A nanobody against an HTH OST-type domain

At the heart of the binding site sat a helical glycine, which had no side chain and so let aromatic rings lie directly against the backbone. It belonged to our target, an HTH OST-type domain-containing protein from Gammaproteobacteria.

The target sequence was: MDKESEKEAPIQKDTKNIKSDTRLMNLLRQAVEAVEDDEGWAMLGPIGTHISNHASFDQRNYGFKKLSDLFQAIDLFEMKKTNGSVLWVRDKKKAKQIGKLK

The starting nanobody was: QVQLQESGGGLVQAGGSLRLSCAASGTIDSDVVYGWYRQAPGKEREFVAAIVWEDEPSYADSVKGRFTISRDNAKNTVYLQMNSLKPEDTAVYYCAVWQEVPDDNDYKIYWGQGTQVTVSS

This is the structural model for those sequences.
Amino acid sequence: MDKESEKEAPIQKDTKNIKSDTRLMNLLRQAVEAVEDDEGWAMLGPIGTHISNHASFDQRNYGFKKLSDLFQAIDLFEMKKTNGSVLWVRDKKKAKQIGKLK
Amino acid sequence: QVQLQESGGGLVQAGGSLRLSCAASGTIDSDVVYGWYRQAPGKEREFVAAIVWEDEPSYADSVKGRFTISRDNAKNTVYLQMNSLKPEDTAVYYCAVWQEVPDDNDYKIYWGQGTQVTVSS
Repeated sequence: MDKESEKEAPIQKDTKNIKSDTRLMNLLRQAVEAVEDDEGWAMLGPIGTHISNHASFDQRNYGFKKLSDLFQAIDLFEMKKTNGSVLWVRDKKKAKQIGKLK
Repeated sequence: QVQLQESGGGLVQAGGSLRLSCAASGTIDSDVVYGWYRQAPGKEREFVAAIVWEDEPSYADSVKGRFTISRDNAKNTVYLQMNSLKPEDTAVYYCAVWQEVPDDNDYKIYWGQGTQVTVSS
């Protein structure tokens, strides 16, 4: 028996309450916007640095061990990984706007 | 575990150009993110540019079209080419590296000590 089957439990926090936290959503959206490229994609490292520079924020206060887990749990953001390890985040609202202009 | 050394700062007149370099040493993965930040007196440190590999760079709006980030993987060095410099670009410029580690935040950031750029009118 592999005892590592519990790795997914922290992701099951109540994401509806998290999405209704307007101050949190504004912080996350502003952080992505501050470091995004022209297609709206922002690397997770710079996102985290922006948040640290502008707020006393810790994703563990929301039940997440990693910042990437927080973004993954919020369905307002999309994520991709490039070259096997670099995580990117894009605001779905931005992706919709870019799609309308194309 | 990562050490960063910036160079290339100095005094330049408005409209001029400078090229900053940042040499990284220590234990460096091939997939690290390099970046540049700057901090003017009395202001918060702000994002300038970031790059992973040689494509998909990101820039702050205030520097788009004027600054170019690039890297030389053989030398573990990142560059910031700064053109059309303005007095408001005056700041200490910091090199940053984000490297993935097994920790609570996905990445660990390393900072250089900074290099002064002064743009006179």

Numbering ran sequentially along each chain, with no antibody scheme. Nothing here was measured: the interfaces were modelled, and effects on binding were predicted from those models.

That glycine was the target's G45, and the binder's CDR3 covered it with W98 and Y107. In the same loop, D106 hydrogen-bonded to target S68. From CDR1 and CDR2, V33 and V52 rested against target M43 and V86, while framework residues Y37 and W111 leaned on target T49. Each design was made from the best one so far, the template, and compared with it.

The first design combined V33L, Y59F and D106T, and it ranked far worse. In the template, V33 had fitted against a hydrophobic patch, Y59 in CDR2 had only grazed target E36, and D106 had bonded to both the side chain and backbone of target S68. The variant could not be placed reliably, so there were no new contacts to show which mutation did the harm.

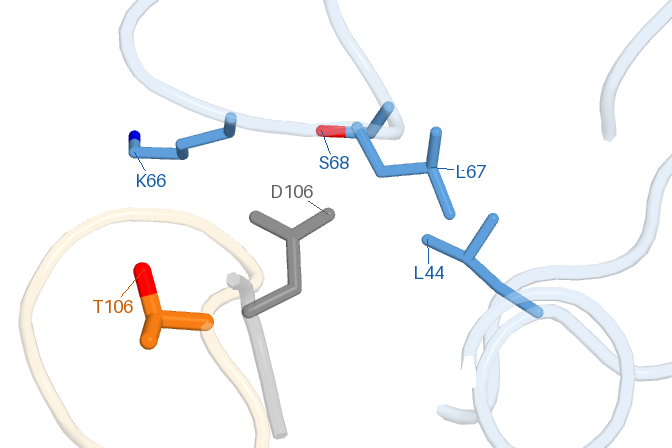
D106T beside target L44, K66, L67 and S68, with the old side chain gray, the new one orange and the target's residues blue. Each close-up shows one of several predicted models, with close polar atoms joined by dashes; only those that persist from model to model count as bonds in the text.

D31E, D106Y and Y107G came next and also ranked far worse. D31 in CDR1 had hydrogen-bonded to target S85, and Y107 had covered target L44 and G45 while bonding to the backbone of S85 and L87. No trustworthy pose emerged, though removing a ring and replacing a small acid with a bulky residue plausibly disrupted CDR3.

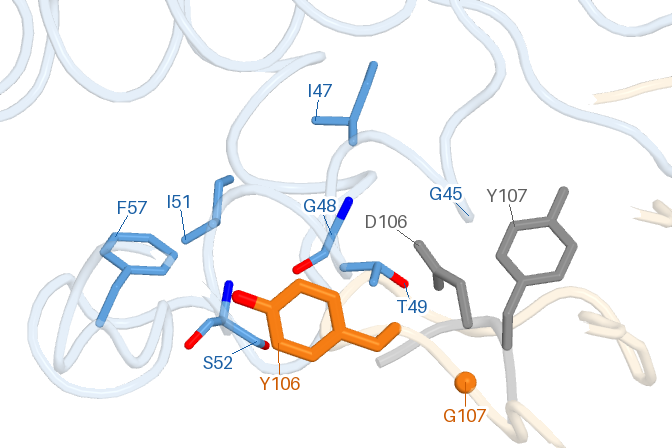
D106Y and Y107G laid onto the template's pose, with target G45, G48 and T49.

With P57T, E100I and N105V, the design ranked better. In CDR3, E100 had scarcely reached target S85, whereas the isoleucine settled against it. Position 57 still just brushed target D37, and position 105 traded a faint contact with target Q59 for one with K66. Elsewhere, binder F47 gained target P46 and binder A50 gained target M43, although V52 lost target W88. Added nonpolar packing was a reasonable explanation, and all three mutations entered the template.

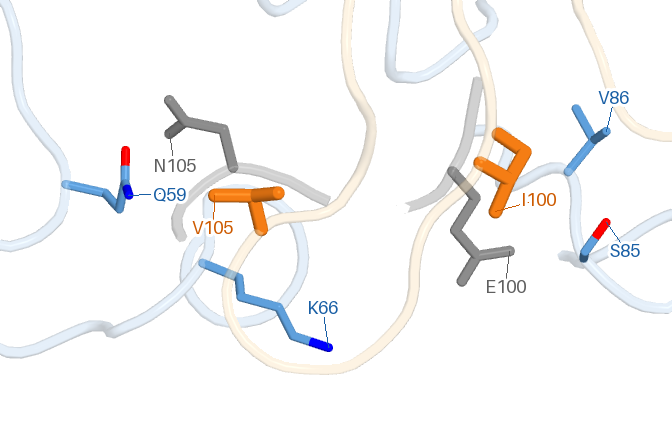
E100I and N105V with target Q59, K66, S85 and V86.

Against this new template, Y59R with D106F ranked far worse. The arginine stayed at the fringe, near target E36. D106 had nestled among target L44, K66 and S68, bonding to the S68 hydroxyl and the backbone of L67 and S68, but the phenylalanine merely skimmed target Q59. A carboxylate can accept hydrogen bonds from backbone amides and a hydroxyl together, which probably explained why a ring was a poor substitute.

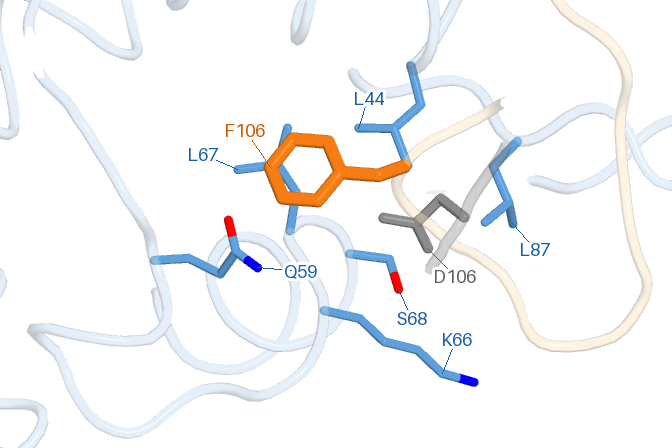
D106F with target L44, Q59, K66, L67 and S68.

The combination of D31E, D103G and D104S ranked worse. The longer glutamate lost the hydrogen bond from position 31 to target S85. In CDR3, S104 gave up the aspartate's salt bridge to target K65, while position 103 remained marginal. Either lost polar contact could have accounted for the drop.

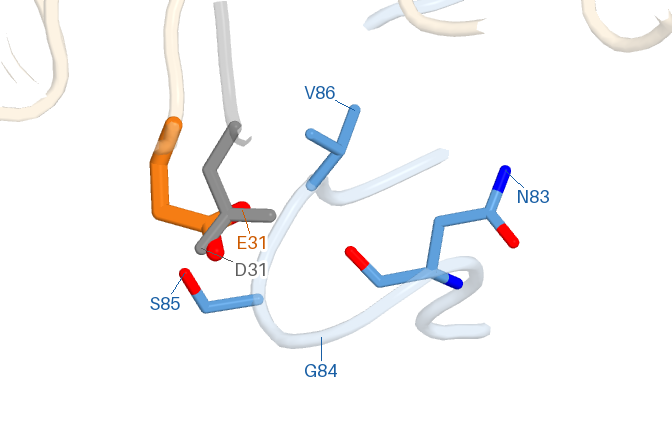
D31E beside target N83, G84, S85 and V86.

Next, D31I, D103N and Y107F together ranked worse. The phenylalanine lay against target L44 and G45 as the tyrosine had, and N103 stayed on the edge of target K66. Isoleucine, unable to hydrogen-bond through its side chain, lost target S85 and found no lasting partner. That seemed the likeliest cost, even though binder V32 picked up target V86.

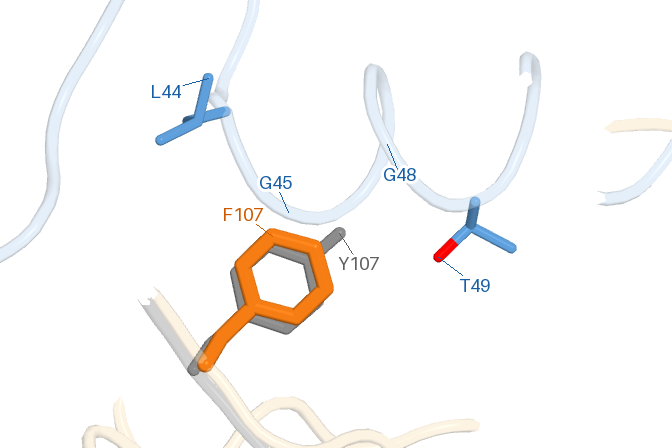
Y107F with target L44, G45, G48 and T49.

A design carrying S58G, D106F and I109L ranked far worse. In the template, S58 in CDR2 had bonded to the backbone of target V35, and I109 in CDR3 had rested on target T49. The variant had no dependable pose, but it lacked both the serine hydroxyl and the D106 carboxylate, so it may have lost two separate footholds.

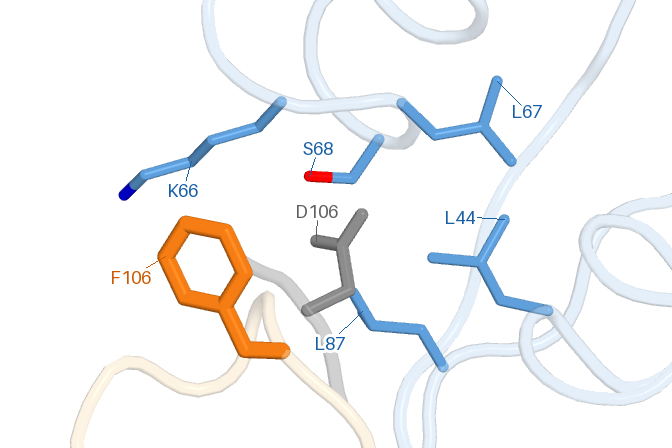
D106F beside target L44, K66, L67, S68 and L87.

Pairing V33I with D106Y gave a design that ranked worse. The isoleucine extended the valine's contact with target M43 to P46 and V86, and binder V105 and Y107 both gained contacts with target L87. Y106, however, held on to nothing, and the bonds to target L67 and S68 were gone. The gains may have cushioned that loss without making up for it.

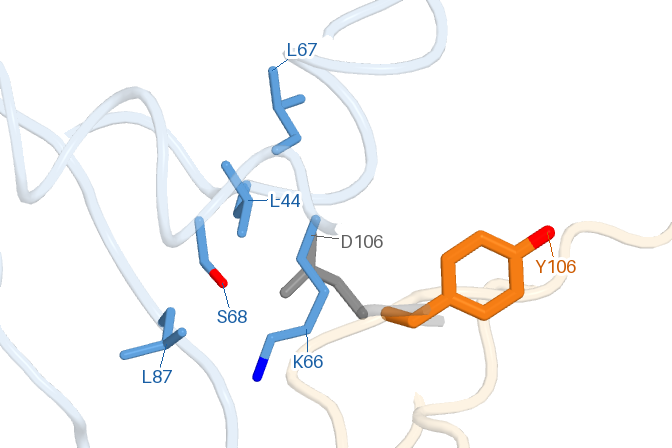
D106Y with target L44, K66, L67, S68 and L87.

When D31N, S58D and I109P were introduced, the design ranked worse. The hydrogen bond from position 31 moved from target S85 to the G84 backbone, and that from position 58 moved from the backbone of target V35 to that of D37. Proline kept the contact with target T49. Binder D103 gained a salt bridge to target K81, among other additions, but binder V33, E56 and D106 lost their packing against target M43, W88 and L44, respectively. The new contacts apparently did not repay the loss of hydrophobic ones.

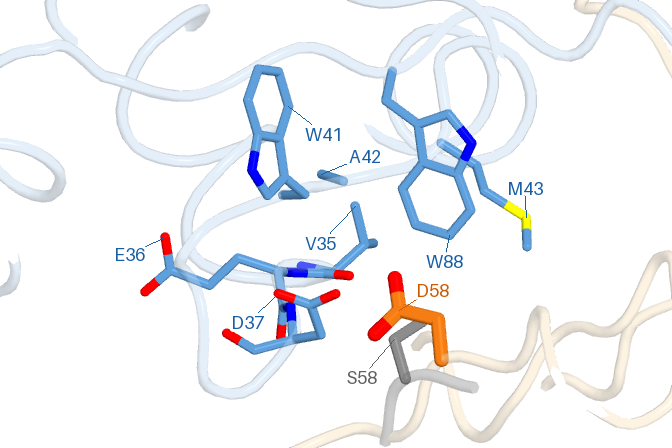
S58D among target V35, E36, D37, M43 and W88.

D106N with Y107F ranked far worse, and the complex could not be modelled with confidence. Y107F had earlier preserved its contacts with target L44 and G45 in a design that suffered less. Suspicion therefore fell on D106N, which kept the size of the aspartate that had bonded to target S68 but removed its charge.

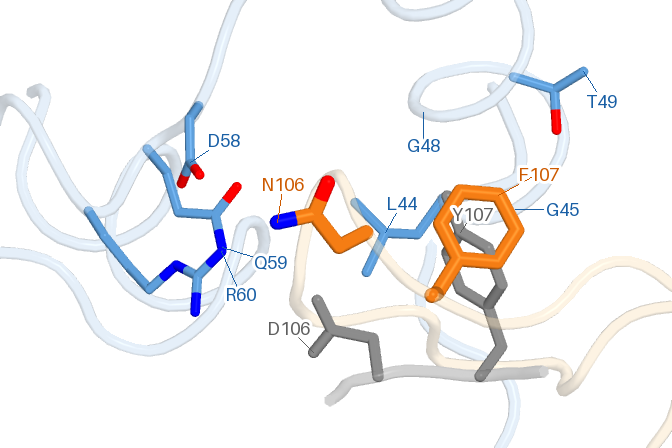
D106N and Y107F laid onto the template's pose, with target L44, G45, T49 and Q59.

Y59D with D106N likewise ranked far worse. Position 59 still hardly met target E36, while N106 lost the aspartate's hydrogen bonds and only brushed target Q59, K65 and L67. Asparagine replaces one accepting oxygen with a donor group, so this suggested that the site needed the carboxylate itself.

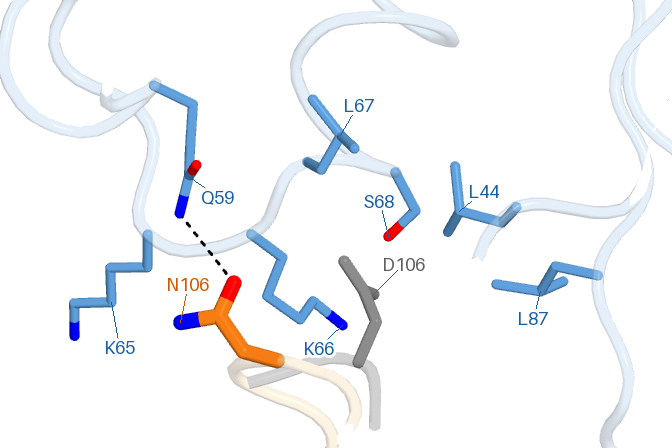
D106N with target Q59, K65, K66, L67 and S68.

Then came D31T and Y107R, which ranked far worse. D31 had bonded to target S85 and Y107 had lain over target L44 and G45, but no reliable arrangement was found for their replacements. A flexible, charged arginine was plausibly a poor match for a surface that had accommodated a flat ring.

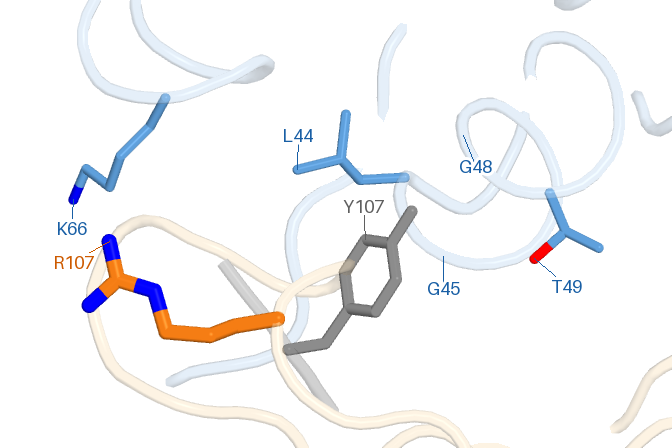
Y107R laid onto the template's pose, with target L44, G45, T49 and K66.

The pair T57R and Y107E ranked far worse too, again without a credible pose. T57 had made only glancing contact with target D37, so the ring lost from target L44 and G45 was the stronger suspect. Neither charge had fared well at position 107.

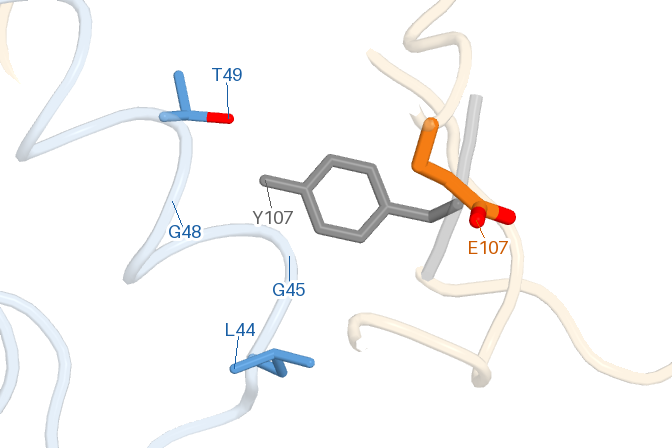
Y107E laid onto the template's pose, with target L44, G45, G48 and T49.

With D31I and I109F, the design ranked far worse. As before, I31 lost target S85 while binder V32 gained target V86. The phenylalanine, despite its size, made less contact with target T49 than I109 had. Since the earlier D31I design had fallen less, the bulk at 109 may have added a penalty.

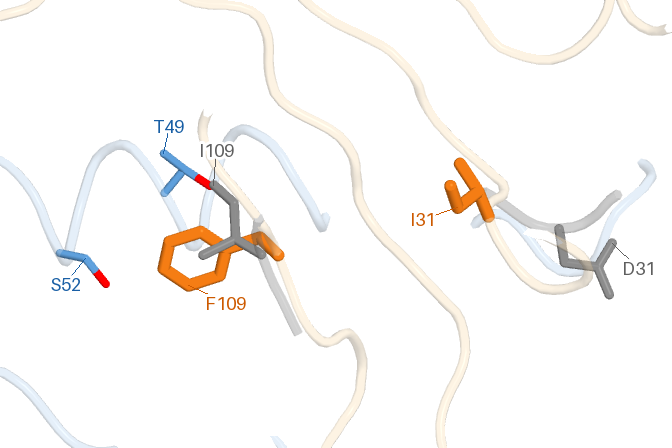
D31I and I109F, with the template laid onto the new pose and target T49 and S52 drawn.

Y59T together with I109L ranked better. Threonine, like tyrosine, only grazed target E36, and leucine touched target T49 more lightly than isoleucine had. The visible gain was next door to position 59, where binder S58 added a hydrogen bond to the backbone of target E36. The mutated residues' own contacts did not explain the improvement. Both mutations were carried into the template.

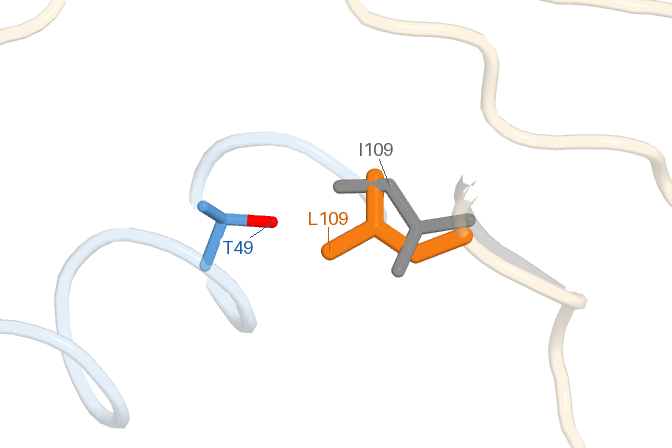
I109L beside target T49.

On that template, V52A, E56K and D104E ranked about the same. Alanine still reached target V86, and K56 in CDR2 kept target W88 while losing the glutamate's hydrogen bond to T82. Position 104, already peripheral in this template, stayed so. Binder Y107 regained target L44, while A50 lost target M43 and S58 lost its bond to target E36. These changes were apparently minor or cancelled out.

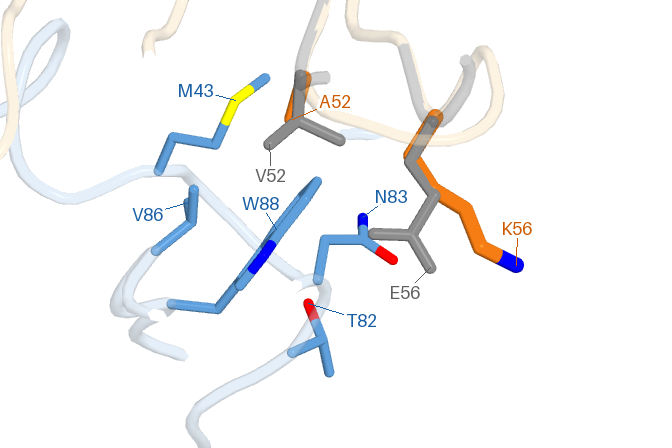
V52A and E56K with target M43, T82, V86 and W88.

V52A with E54D also ranked level with the template, which was retained. Alanine again held target V86, and the shorter acid at 54 in CDR2 added a hydrogen bond to its existing partner, target N83. Binder W53, I100 and Y107 gained contacts with target S85, V86 and L44, respectively, but E56 let go of target T82 and S58 lost its bond to target E36. It looked like an even trade.

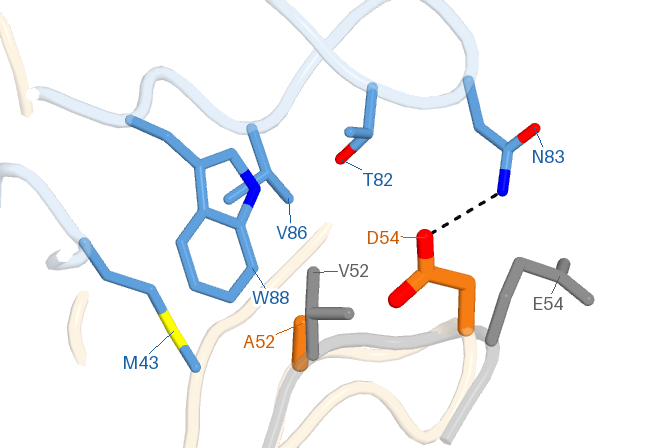
V52A and E54D with target T82, N83, V86 and W88.

The best design overall thus carried P57T, Y59T, E100I, N105V and I109L. It ranked far better than the starting nanobody, and its interface was predicted with confidence.

Its sequence was: QVQLQESGGGLVQAGGSLRLSCAASGTIDSDVVYGWYRQAPGKEREFVAAIVWEDETSTADSVKGRFTISRDNAKNTVYLQMNSLKPEDTAVYYCAVWQIVPDDVDYKLYWGQGTQVTVSS

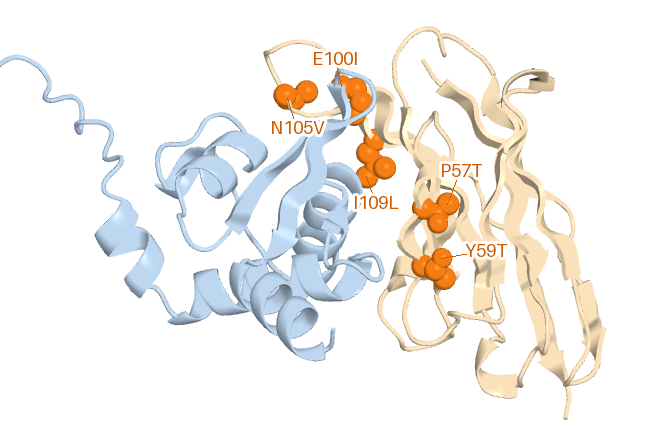
The whole final complex, with the target pale blue, the binder pale orange and the side chains that differed from the start as orange spheres.

So what did this target want? Because mutations always came in groups, the lessons were inferences. Above all, the predictions favored aspartate at binder position 106, bonded to target L67 and S68, and an aromatic ring at 107, preferably tyrosine, over target G45. They also favored aspartate at 31, facing target S85, and serine at 58, along the backbone of target V35 and E36. Binder W98 against target G45, P46 and T49, the framework aromatics around it, and the salt bridge from binder K64 to target D38 all featured in the best interface, though those positions were never varied.

Around this core, the predictions favored aliphatic side chains at binder positions 100, 105 and 109 and threonines at 57 and 59, and they tolerated alanine at 52. The things to avoid were glycine or a charge at 107, probably a bulky ring at 109, and replacing the aspartate at 31 or 106, even with something as similar as asparagine.